Designing a minibinder against ribosome-binding factor A

The target is ribosome-binding factor A from Ureaplasma urealyticum serovar 10: MANEVRVARLESLIKDVINNALANEINDKIAKLARVTAVRLSNDLSVAKIFLDAHKRESMPKVLENVNKVSGLLRSKLAAEWTSYKVPELRFVIDETIDYANHIDELFKKIKQQEN

The starting binder has 80 residues: SSEREARIAELRRDLAVVKKYIIVTRRSIRELERERAEAARNGDRRGAWNAEQQLRQARARLAYILFVRALLERQLAKAQ

A model of the two together, with the target as the first chain:
Amino acid sequence: MANEVRVARLESLIKDVINNALANEINDKIAKLARVTAVRLSNDLSVAKIFLDAHKRESMPKVLENVNKVSGLLRSKLAAEWTSYKVPELRFVIDETIDYANHIDELFKKIKQQEN
Amino acid sequence: SSEREARIAELRRDLAVVKKYIIVTRRSIRELERERAEAARNGDRRGAWNAEQQLRQARARLAYILFVRALLERQLAKAQ
């Protein structure tokens, strides 16, 4: 088991490597729309849950589908940078918190403008 | 009036959206609670700490969403 500082550094490494690969190292035009917003690495370093968003929220189901099609390539890019015993399995999920946070803020502002 | 009815309809739509966000956020909290409990059972102090930090953030988001729901419910009560 790795300590908390090392896990955080590994999560940051995964985020940076996957974001760079999505932007610069894959050819899938739809998958390139994805951005990694957070990474959560399991306790035994075997699984990395990778949270994705994109500029157009409505595109996320298709973006997720296409990222999954290139997940082996993305894992291979991570393997080139990985220094621990084994490379984690990558599990991609939609980051819904960014969409909700913006929308909740907009609703709050609307209520305050209408108050009184 | 039709203006009052339109406002009520808008508030109800906004409330439906907020209730969906509550459901999603509560699901995330339950998942993180399960991850924290599993980490604790396995003696994985790092996993438990990571889940705890994420739980704090998710619970703060939920509190804010619930606050906005309460504001919308007050507005709806006034409009009715």
């Amino acid at each position: 088991m790795a300590n908390e500082v090392r896990v955080a550094r590994l999560e940051s490494l995964i985020k940076d490597v996957i974001n760079n690969a999505l932007a610069n190292e894959i050819n899938d035009k739809i998958a390139k729309l994805a951005r990694v917003t957070a990474v959560r690495l399991s306790n035994d370093l075997s699984v990395a849950k990778i949270f994705l968003d994109a500029h157009k929220r409505e595109s996320m189901p298709k973006v997720l589908e296409n990222v999954n099609k290139v997940s082996g390539l993305l894992r291979s890019k991570l393997a080139a940078e990985w220094t621990s015993y084994k490379v984690p399995e990558l599990r991609f999920v939609i980051d819904e918190t960014i969409d909700y946070a913006n929308h909740i803020d907009e609703l709050f502002k609307k209520i305050k403008q209408q108050e009184n | 009036s039709s203006e009052r009815e339109a406002r009520i309809a808008e508030l109800r739509r906004d409330l439906a959206v907020v209730k969906k966000y509550i459901i999603v956020t509560r699901r995330s909290i339950r998942e993180l609670e399960r991850e924290r409990a599993e980490a604790a059972r396995n003696g994985d102090r790092r996993g438990a700490w990571n889940a705890e930090q994420q739980l704090r953030q998710a619970r703060a988001r939920l509190a804010y969403i619930l606050f906005v729901r309460a504001l919308l419910e007050r507005q709806l009560a006034k409009a009715q």

The binder's two helices initially lie against a helix near the target's C-terminus. There, target Y100, I104, L107, F108 and I111 form a largely hydrophobic strip, bordered by target H103, D105 and K110. Every structure and outcome here is a computational prediction, untested by experiment. Substitutions are always in the binder, and the starting design is the first running best.

1. Q: What happens when I65F and V68M are made in helix 2? A: The predicted effect is negative, and the starting design stays. Binder I65 and V68 both rest against target I104, whereas the candidate cannot be placed reliably on the target. Two longer side chains a turn apart may crowd that spot, but neither can be blamed alone.

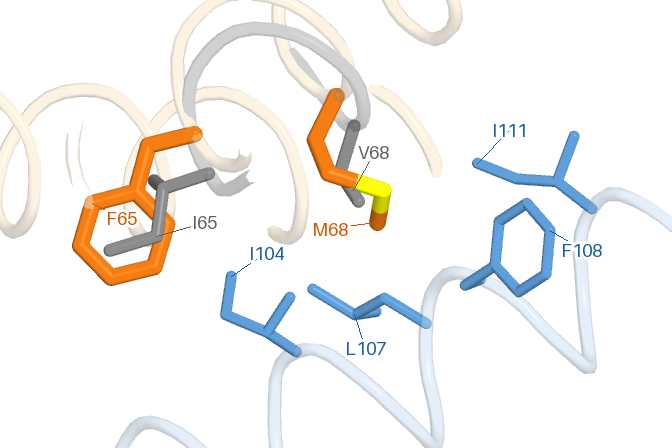
V68M and I65F are overlaid on the earlier pose near target I104, L107, F108 and I111, with old side chains gray, new ones orange and target residues blue. In every panel, a dashed line is a polar contact in that particular model; the text follows the consensus of the predictions, so the two can differ.

2. Q: What do S28K and R61L do together? A: They have a positive predicted effect, and both enter the running best. Binder R61 lies against target T97, while L61 meets target Y100 and A101. Leucine plausibly suits that ring and methyl group better than a charged side chain does. Binder position 28 has no steady partner before or after, though its contribution is not isolated. Elsewhere, binder R46 gains a backbone hydrogen bond to target E4, contact with target A8 and a salt bridge to target E11.

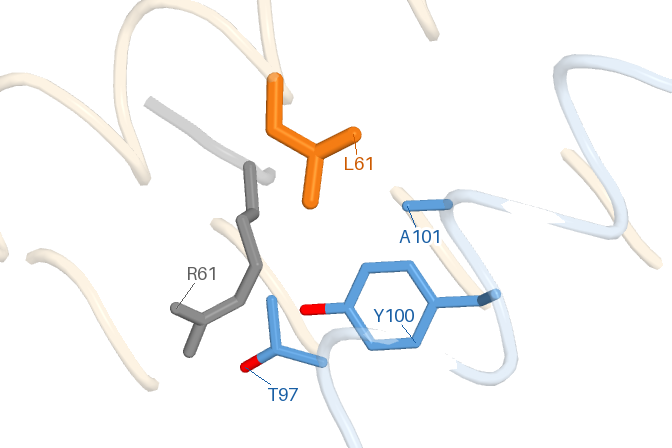
R61L is shown with target T97, Y100 and A101.

3. Q: How does the design respond to Y21S and V24G in helix 1? A: The predicted effect is neutral, so neither is kept. Binder Y21 touches target Y100, H103 and I104 and hydrogen-bonds to that histidine. S21 retains only target Y100, and G24 merely grazes target T97 and Y100, where valine sat against the ring. The binder also shifts, and its K28 pairs with target D53, which may help offset the lost packing.

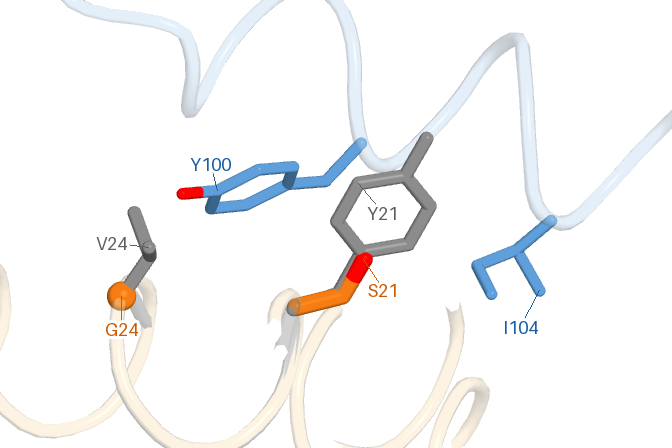
Y21S and V24G appear beside target Y100 and I104, with the old binder overlaid on the new pose.

4. Q: What comes of N50E, E52Q and Q54E? A: Their predicted effect is negligible, and the running best stands. Binder N50 and Q54 only brush target E11 and R40, respectively, and none of the new side chains finds a lasting partner. This stretch of helix 2 seems too peripheral for these charge changes to matter.

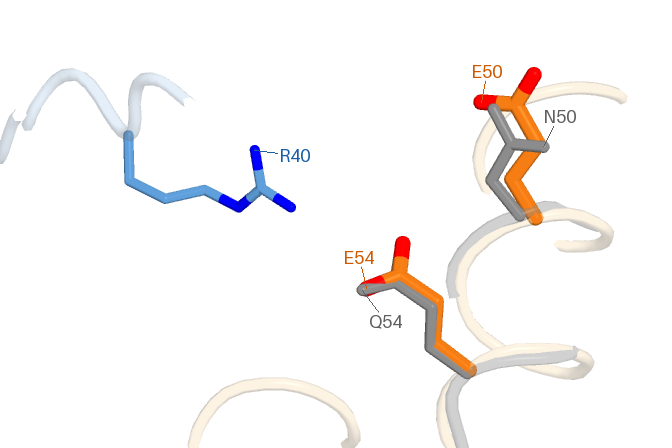
Q54E and N50E are shown with target R40, the old binder superimposed on the new pose.

5. Q: What if Y21S is paired with N50I? A: Here the predicted effect is negative, and the pair is dropped. The candidate gives up the binder ring that spans target Y100, H103 and I104, and no dependable arrangement of the complex emerges. Since candidate 3 tolerates Y21S, the ring's loss is not a full explanation. The isoleucine, or the lack of a compensating shift, may contribute.

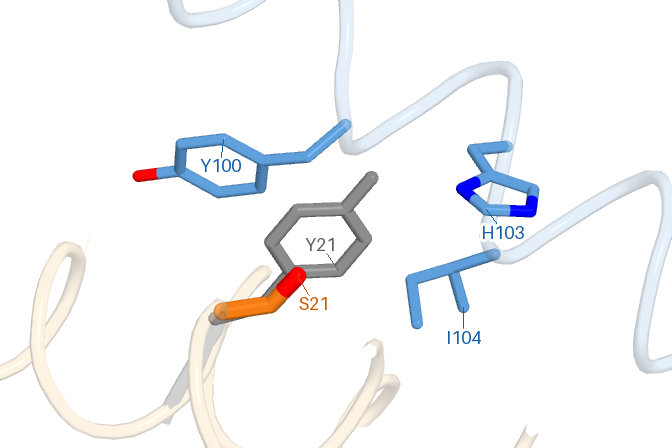
Y21S is laid onto the earlier pose beside target Y100, H103 and I104.

6. Q: How do R46M, N50R and Y64F fare? A: The predicted effect is neutral, and none is carried forward. Binder M46 loses the arginine's contacts with target E4, A8 and E11, and R50 has no steady partner. Binder F64 trades tyrosine's hydrogen bond to target D105 for packing across target I104, D105 and F108. As the pose shifts, binder E31 and E35 form salt bridges with target R40 and K15, so gains and losses may cancel.

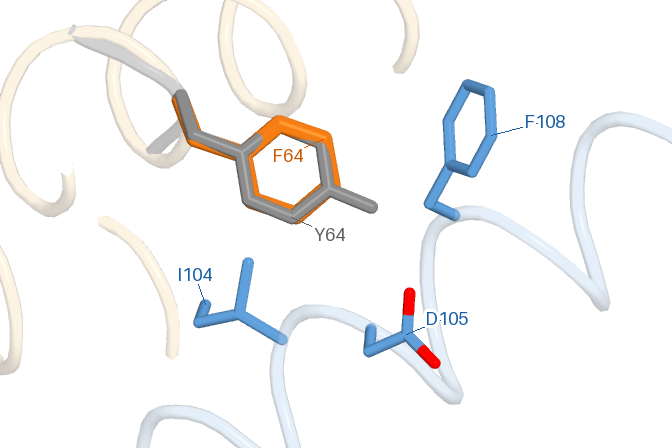
Y64F is shown with target I104, D105 and F108, the old binder overlaid on the new pose.

7. Q: What follows from T25M, A58V and I65F? A: The predicted effect is positive, making this the running best. Binder position 25 exchanges a hydrogen bond to target Y100 for methionine packing against target T97. Binder F65 keeps isoleucine's contacts with target Y100 and I104 and adds A101, while binder V58 makes no steady contact. The binder moves, losing its R46 contacts with target E4 and A8 but pairing K28 with target D95 and E31 with target R40. I65F also occurs in candidate 1, so the benefit may depend on the combination and the new pose.

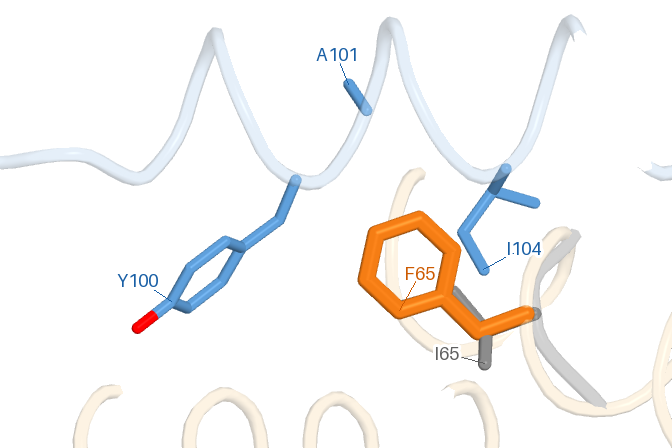
I65F appears with target Y100, A101 and I104, the old binder superimposed on the new pose.

8. Q: What is the result of V24G, W49R and N50I? A: A strongly negative predicted effect rules them out. Binder V24 normally rests on target Y100, while binder W49 and N50 have no steady partners, and the candidate has no reliable placement. Glycine removes packing and can loosen a helix, but candidate 3 tolerates it. N50I also appears in candidate 5, yet its contacts offer no explanation, so the cause remains open.

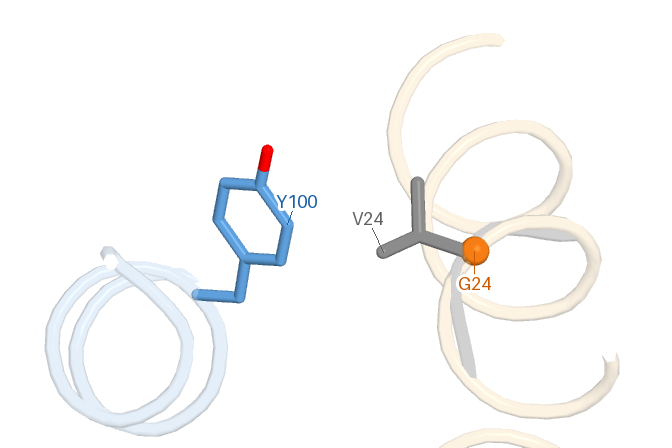
V24G is laid onto the earlier pose next to target Y100.

9. Q: What about Y21S and V24G combined with M25T? A: The predicted effect is strongly negative, and the running best is unchanged. The original binder side chains cover target T97, Y100, H103 and I104, and with all of them shortened the model finds no convincing complex. Candidate 3 has the same residues at these positions without penalty, which suggests that the pose adopted since then depends more on this face of helix 1.

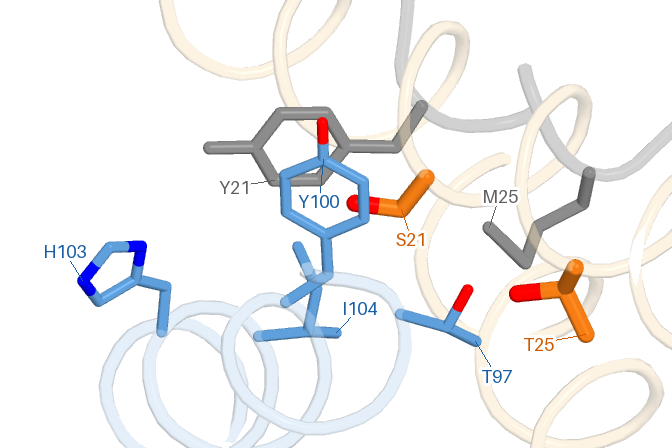
Y21S and M25T are shown with target T97, Y100, H103 and I104.

10. Q: How do V17I and K78R affect the design? A: The predicted effect is essentially nil, and neither is retained. Binder I17 lies against target H103 just as valine does, and binder position 78 has no steady contact with either side chain. Both substitutions conserve the existing chemistry.

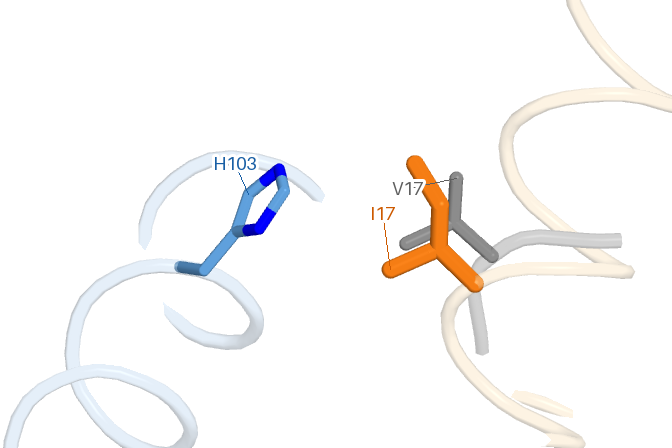
V17I is shown beside target H103.

11. Q: What happens with E31Y and Y64F? A: The predicted effect is strongly positive, and both join the running best. Binder position 31 gives up its salt bridge with target R40 and lays a tyrosine against target A38 and V39, on a strand. Binder F64 again replaces a hydrogen bond with broader packing over target I104, D105 and F108. Binder R34 also pairs with target E11, and binder L61 regains target A101. Y64F is part of neutral candidate 6, so the new ring on the nonpolar strand patch is the likelier driver, though it is not tested alone.

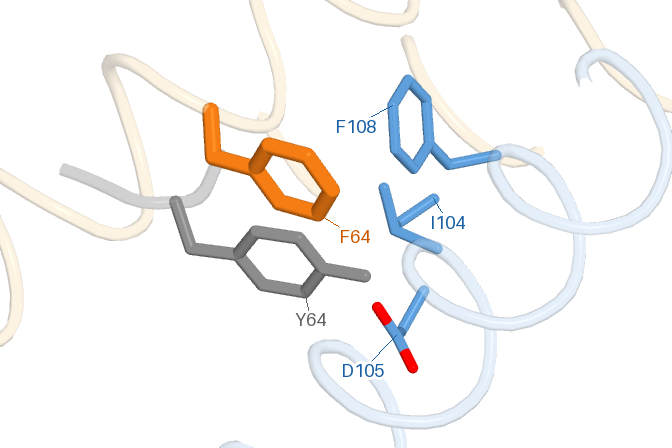
Y64F is shown against target I104, D105 and F108.

12. Q: Where do Y31E, F65I and K78R lead? A: Their predicted effect is strongly negative, so they are discarded. Binder E31 recovers the salt bridge with target R40 but leaves target A38 and V39. Binder I65 holds only target I104, losing Y100 and A101, and binder R78 remains unengaged. Binder M25 and K28 also lose their hold on target T97. The result fits a preference for a ring at position 31, although the substitutions are not separated.

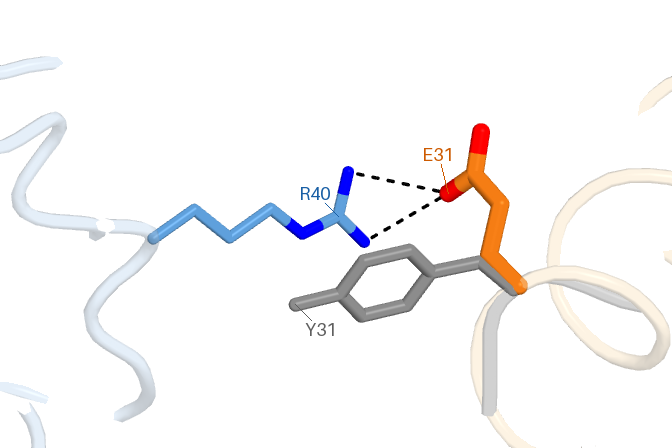
Y31E appears with target R40, the old binder overlaid on the new pose.

13. Q: What do Y21H and Q54E bring? A: They bring a large negative predicted effect and are not kept. Binder Y21 spans target Y100, H103 and I104, binder Q54 only skims target T37, and the candidate cannot be positioned with confidence. Candidate 4 tolerates Q54E, so suspicion falls on histidine, whose smaller, more polar ring may cover this patch poorly in the current pose.

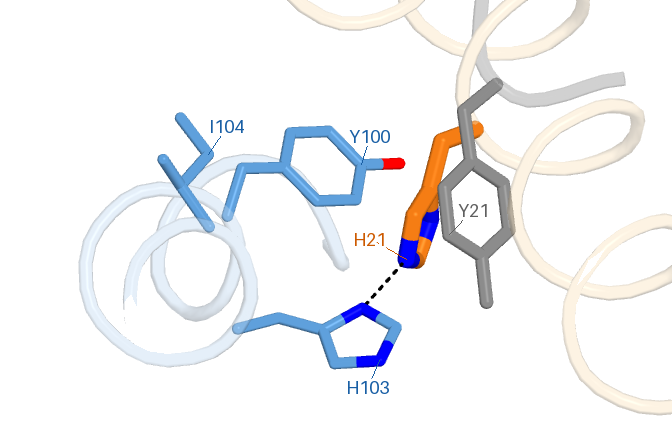
Y21H is shown with target Y100, H103 and I104.

14. Q: How does a candidate with V17Q, E38D and L61F compare? A: The predicted effect is strongly negative, and the running best holds. Binder Q17 scarcely reaches target H103, against which valine packs. The shorter binder D38 leaves target A8 and R9 for a hydrogen bond to target S12. Binder F61 adds target T97 and I98 to leucine's contact with target A101, but binder K28 loses its hydrogen bond to target T97. The larger ring may disturb its neighbors, or the lost packing at positions 17 and 38 may dominate.

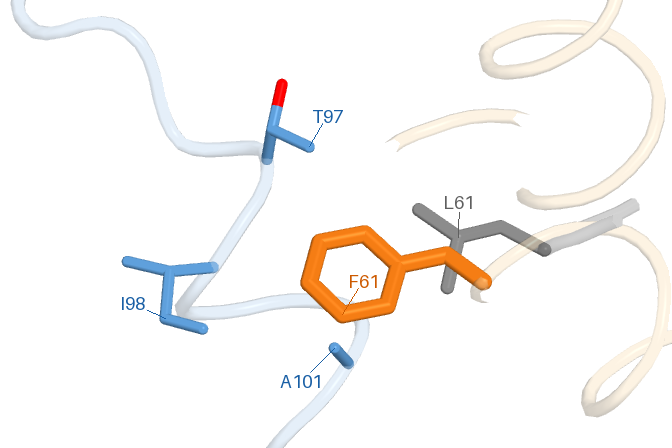
L61F is shown with target T97, I98 and A101.

15. Q: What is the outcome of V17S, Y21H and E35H? A: The set is rejected, with a strongly negative predicted effect. Binder S17 hydrogen-bonds to target H103 instead of packing against it. Binder H21 still touches target Y100 and H103 but loses target I104 and tyrosine's hydrogen bond. Binder H35 exchanges a salt bridge with target K15 for packing against target A8 and S12 and hydrogen bonds to target E11 and S12. Binder V18 and M25 also lose contacts, and the new polar bonds apparently fail to compensate.

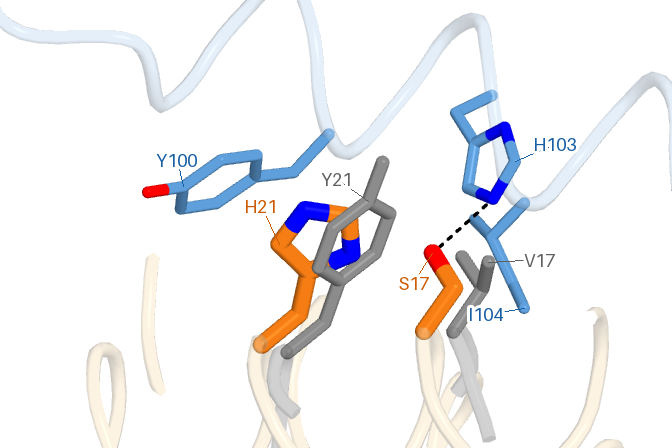
Y21H and V17S appear beside target Y100, H103 and I104.

16. Q: What if Y21A, F64N and L71I are combined? A: The predicted effect is large and negative, and none is adopted. Binder A21 keeps only target Y100. Binder N64 puts a polar amide against target I104 and F108 and loses target D105, while binder I71 keeps target I111 but loses F108. Thinner coverage of the hydrophobic strip by both helices is a likely cause.

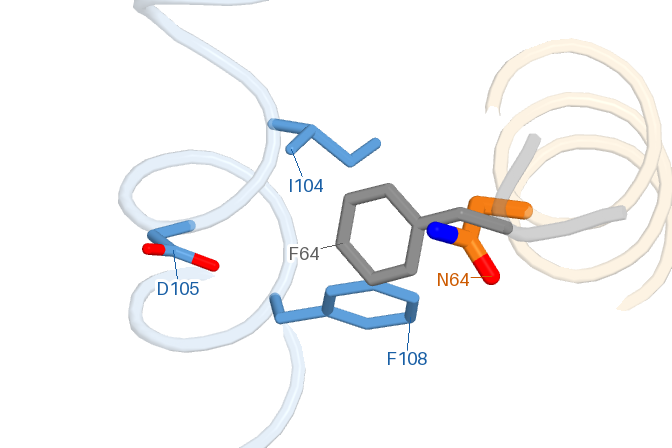
F64N is shown with target I104, D105 and F108.

17. Q: How do V24A and F65I turn out? A: The predicted effect is neutral, leaving the running best in place. Binder A24 still reaches target Y100, so a methyl group seems sufficient there. Binder I65 retains target I104 but loses Y100 and A101, while binder M25 picks up target Y100, perhaps making up the difference. This tolerance of F65I points toward Y31E as the main liability in candidate 12.

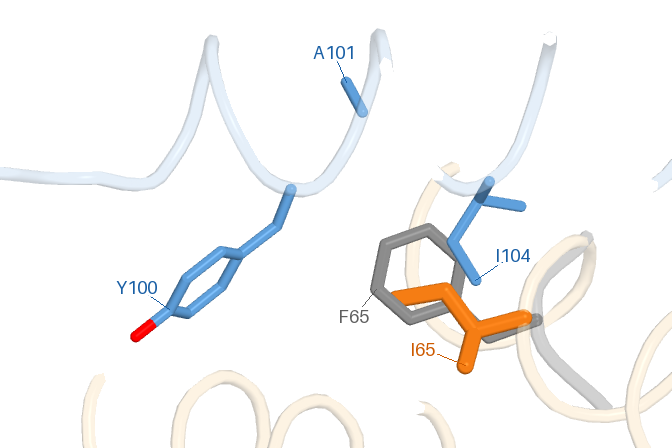
F65I is shown with target Y100, A101 and I104.

18. Q: What does F65I do alongside F67L? A: The predicted effect is negligible, and the pair is not kept. Binder I65 again touches only target I104, with binder M25 reaching target Y100. Binder L67 makes only glancing contact with target F108. That loss may matter little because binder F64, V68 and L71 also surround this target ring.

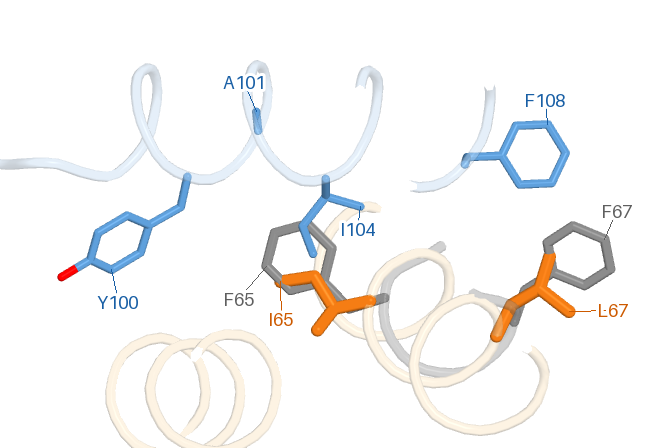
F65I and F67L appear with target Y100, A101, I104 and F108.

The best design overall is candidate 11, which carries T25M, S28K, E31Y, A58V, R61L, Y64F and I65F. Their combined predicted effect relative to the start is strongly positive, and the interface is modelled with confidence.

Its sequence is: SSEREARIAELRRDLAVVKKYIIVMRRKIRYLERERAEAARNGDRRGAWNAEQQLRQVRALLAFFLFVRALLERQLAKAQ

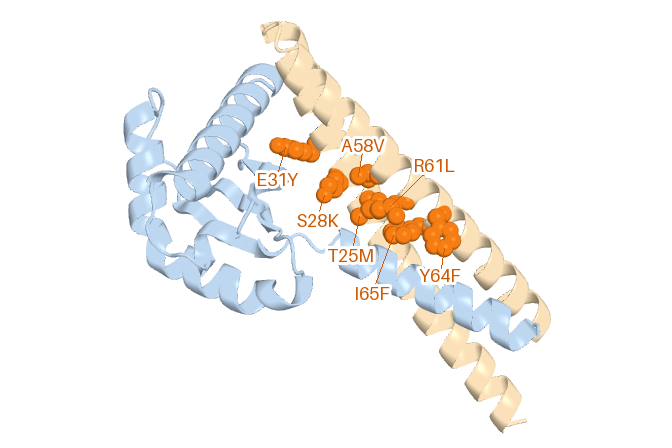
The whole final complex shows the target in pale blue and the binder in pale orange, with side chains that differ from the start as orange spheres.

The predictions favor a binder that covers the target's hydrophobic strip from Y100 to I111 with both helices. On binder helix 1, that means tyrosine at 21, which packs against and hydrogen-bonds to target H103, with nonpolar neighbors at 17, 18, 24 and 25. On helix 2, it means hydrophobic side chains at 61, 64, 65, 68, 71 and 72. Size has some latitude, since isoleucine at 17 or 65, alanine at 24 and leucine at 67 are tolerated.

They also favor a second patch, with binder tyrosine 31 on target A38 and V39 in preference to a glutamate paired with target R40. Salt bridges line the edges of the modelled interface: binder E10 and D14 with target K110, binder K28 with target D95, binder R34 with target E11, and binder E35 with target K15.

Once this arrangement is in place, the predictions disfavor combinations that shrink binder Y21, remove the ring at 31, or put polar side chains at 17 or 64, even when new hydrogen bonds or salt bridges appear in exchange.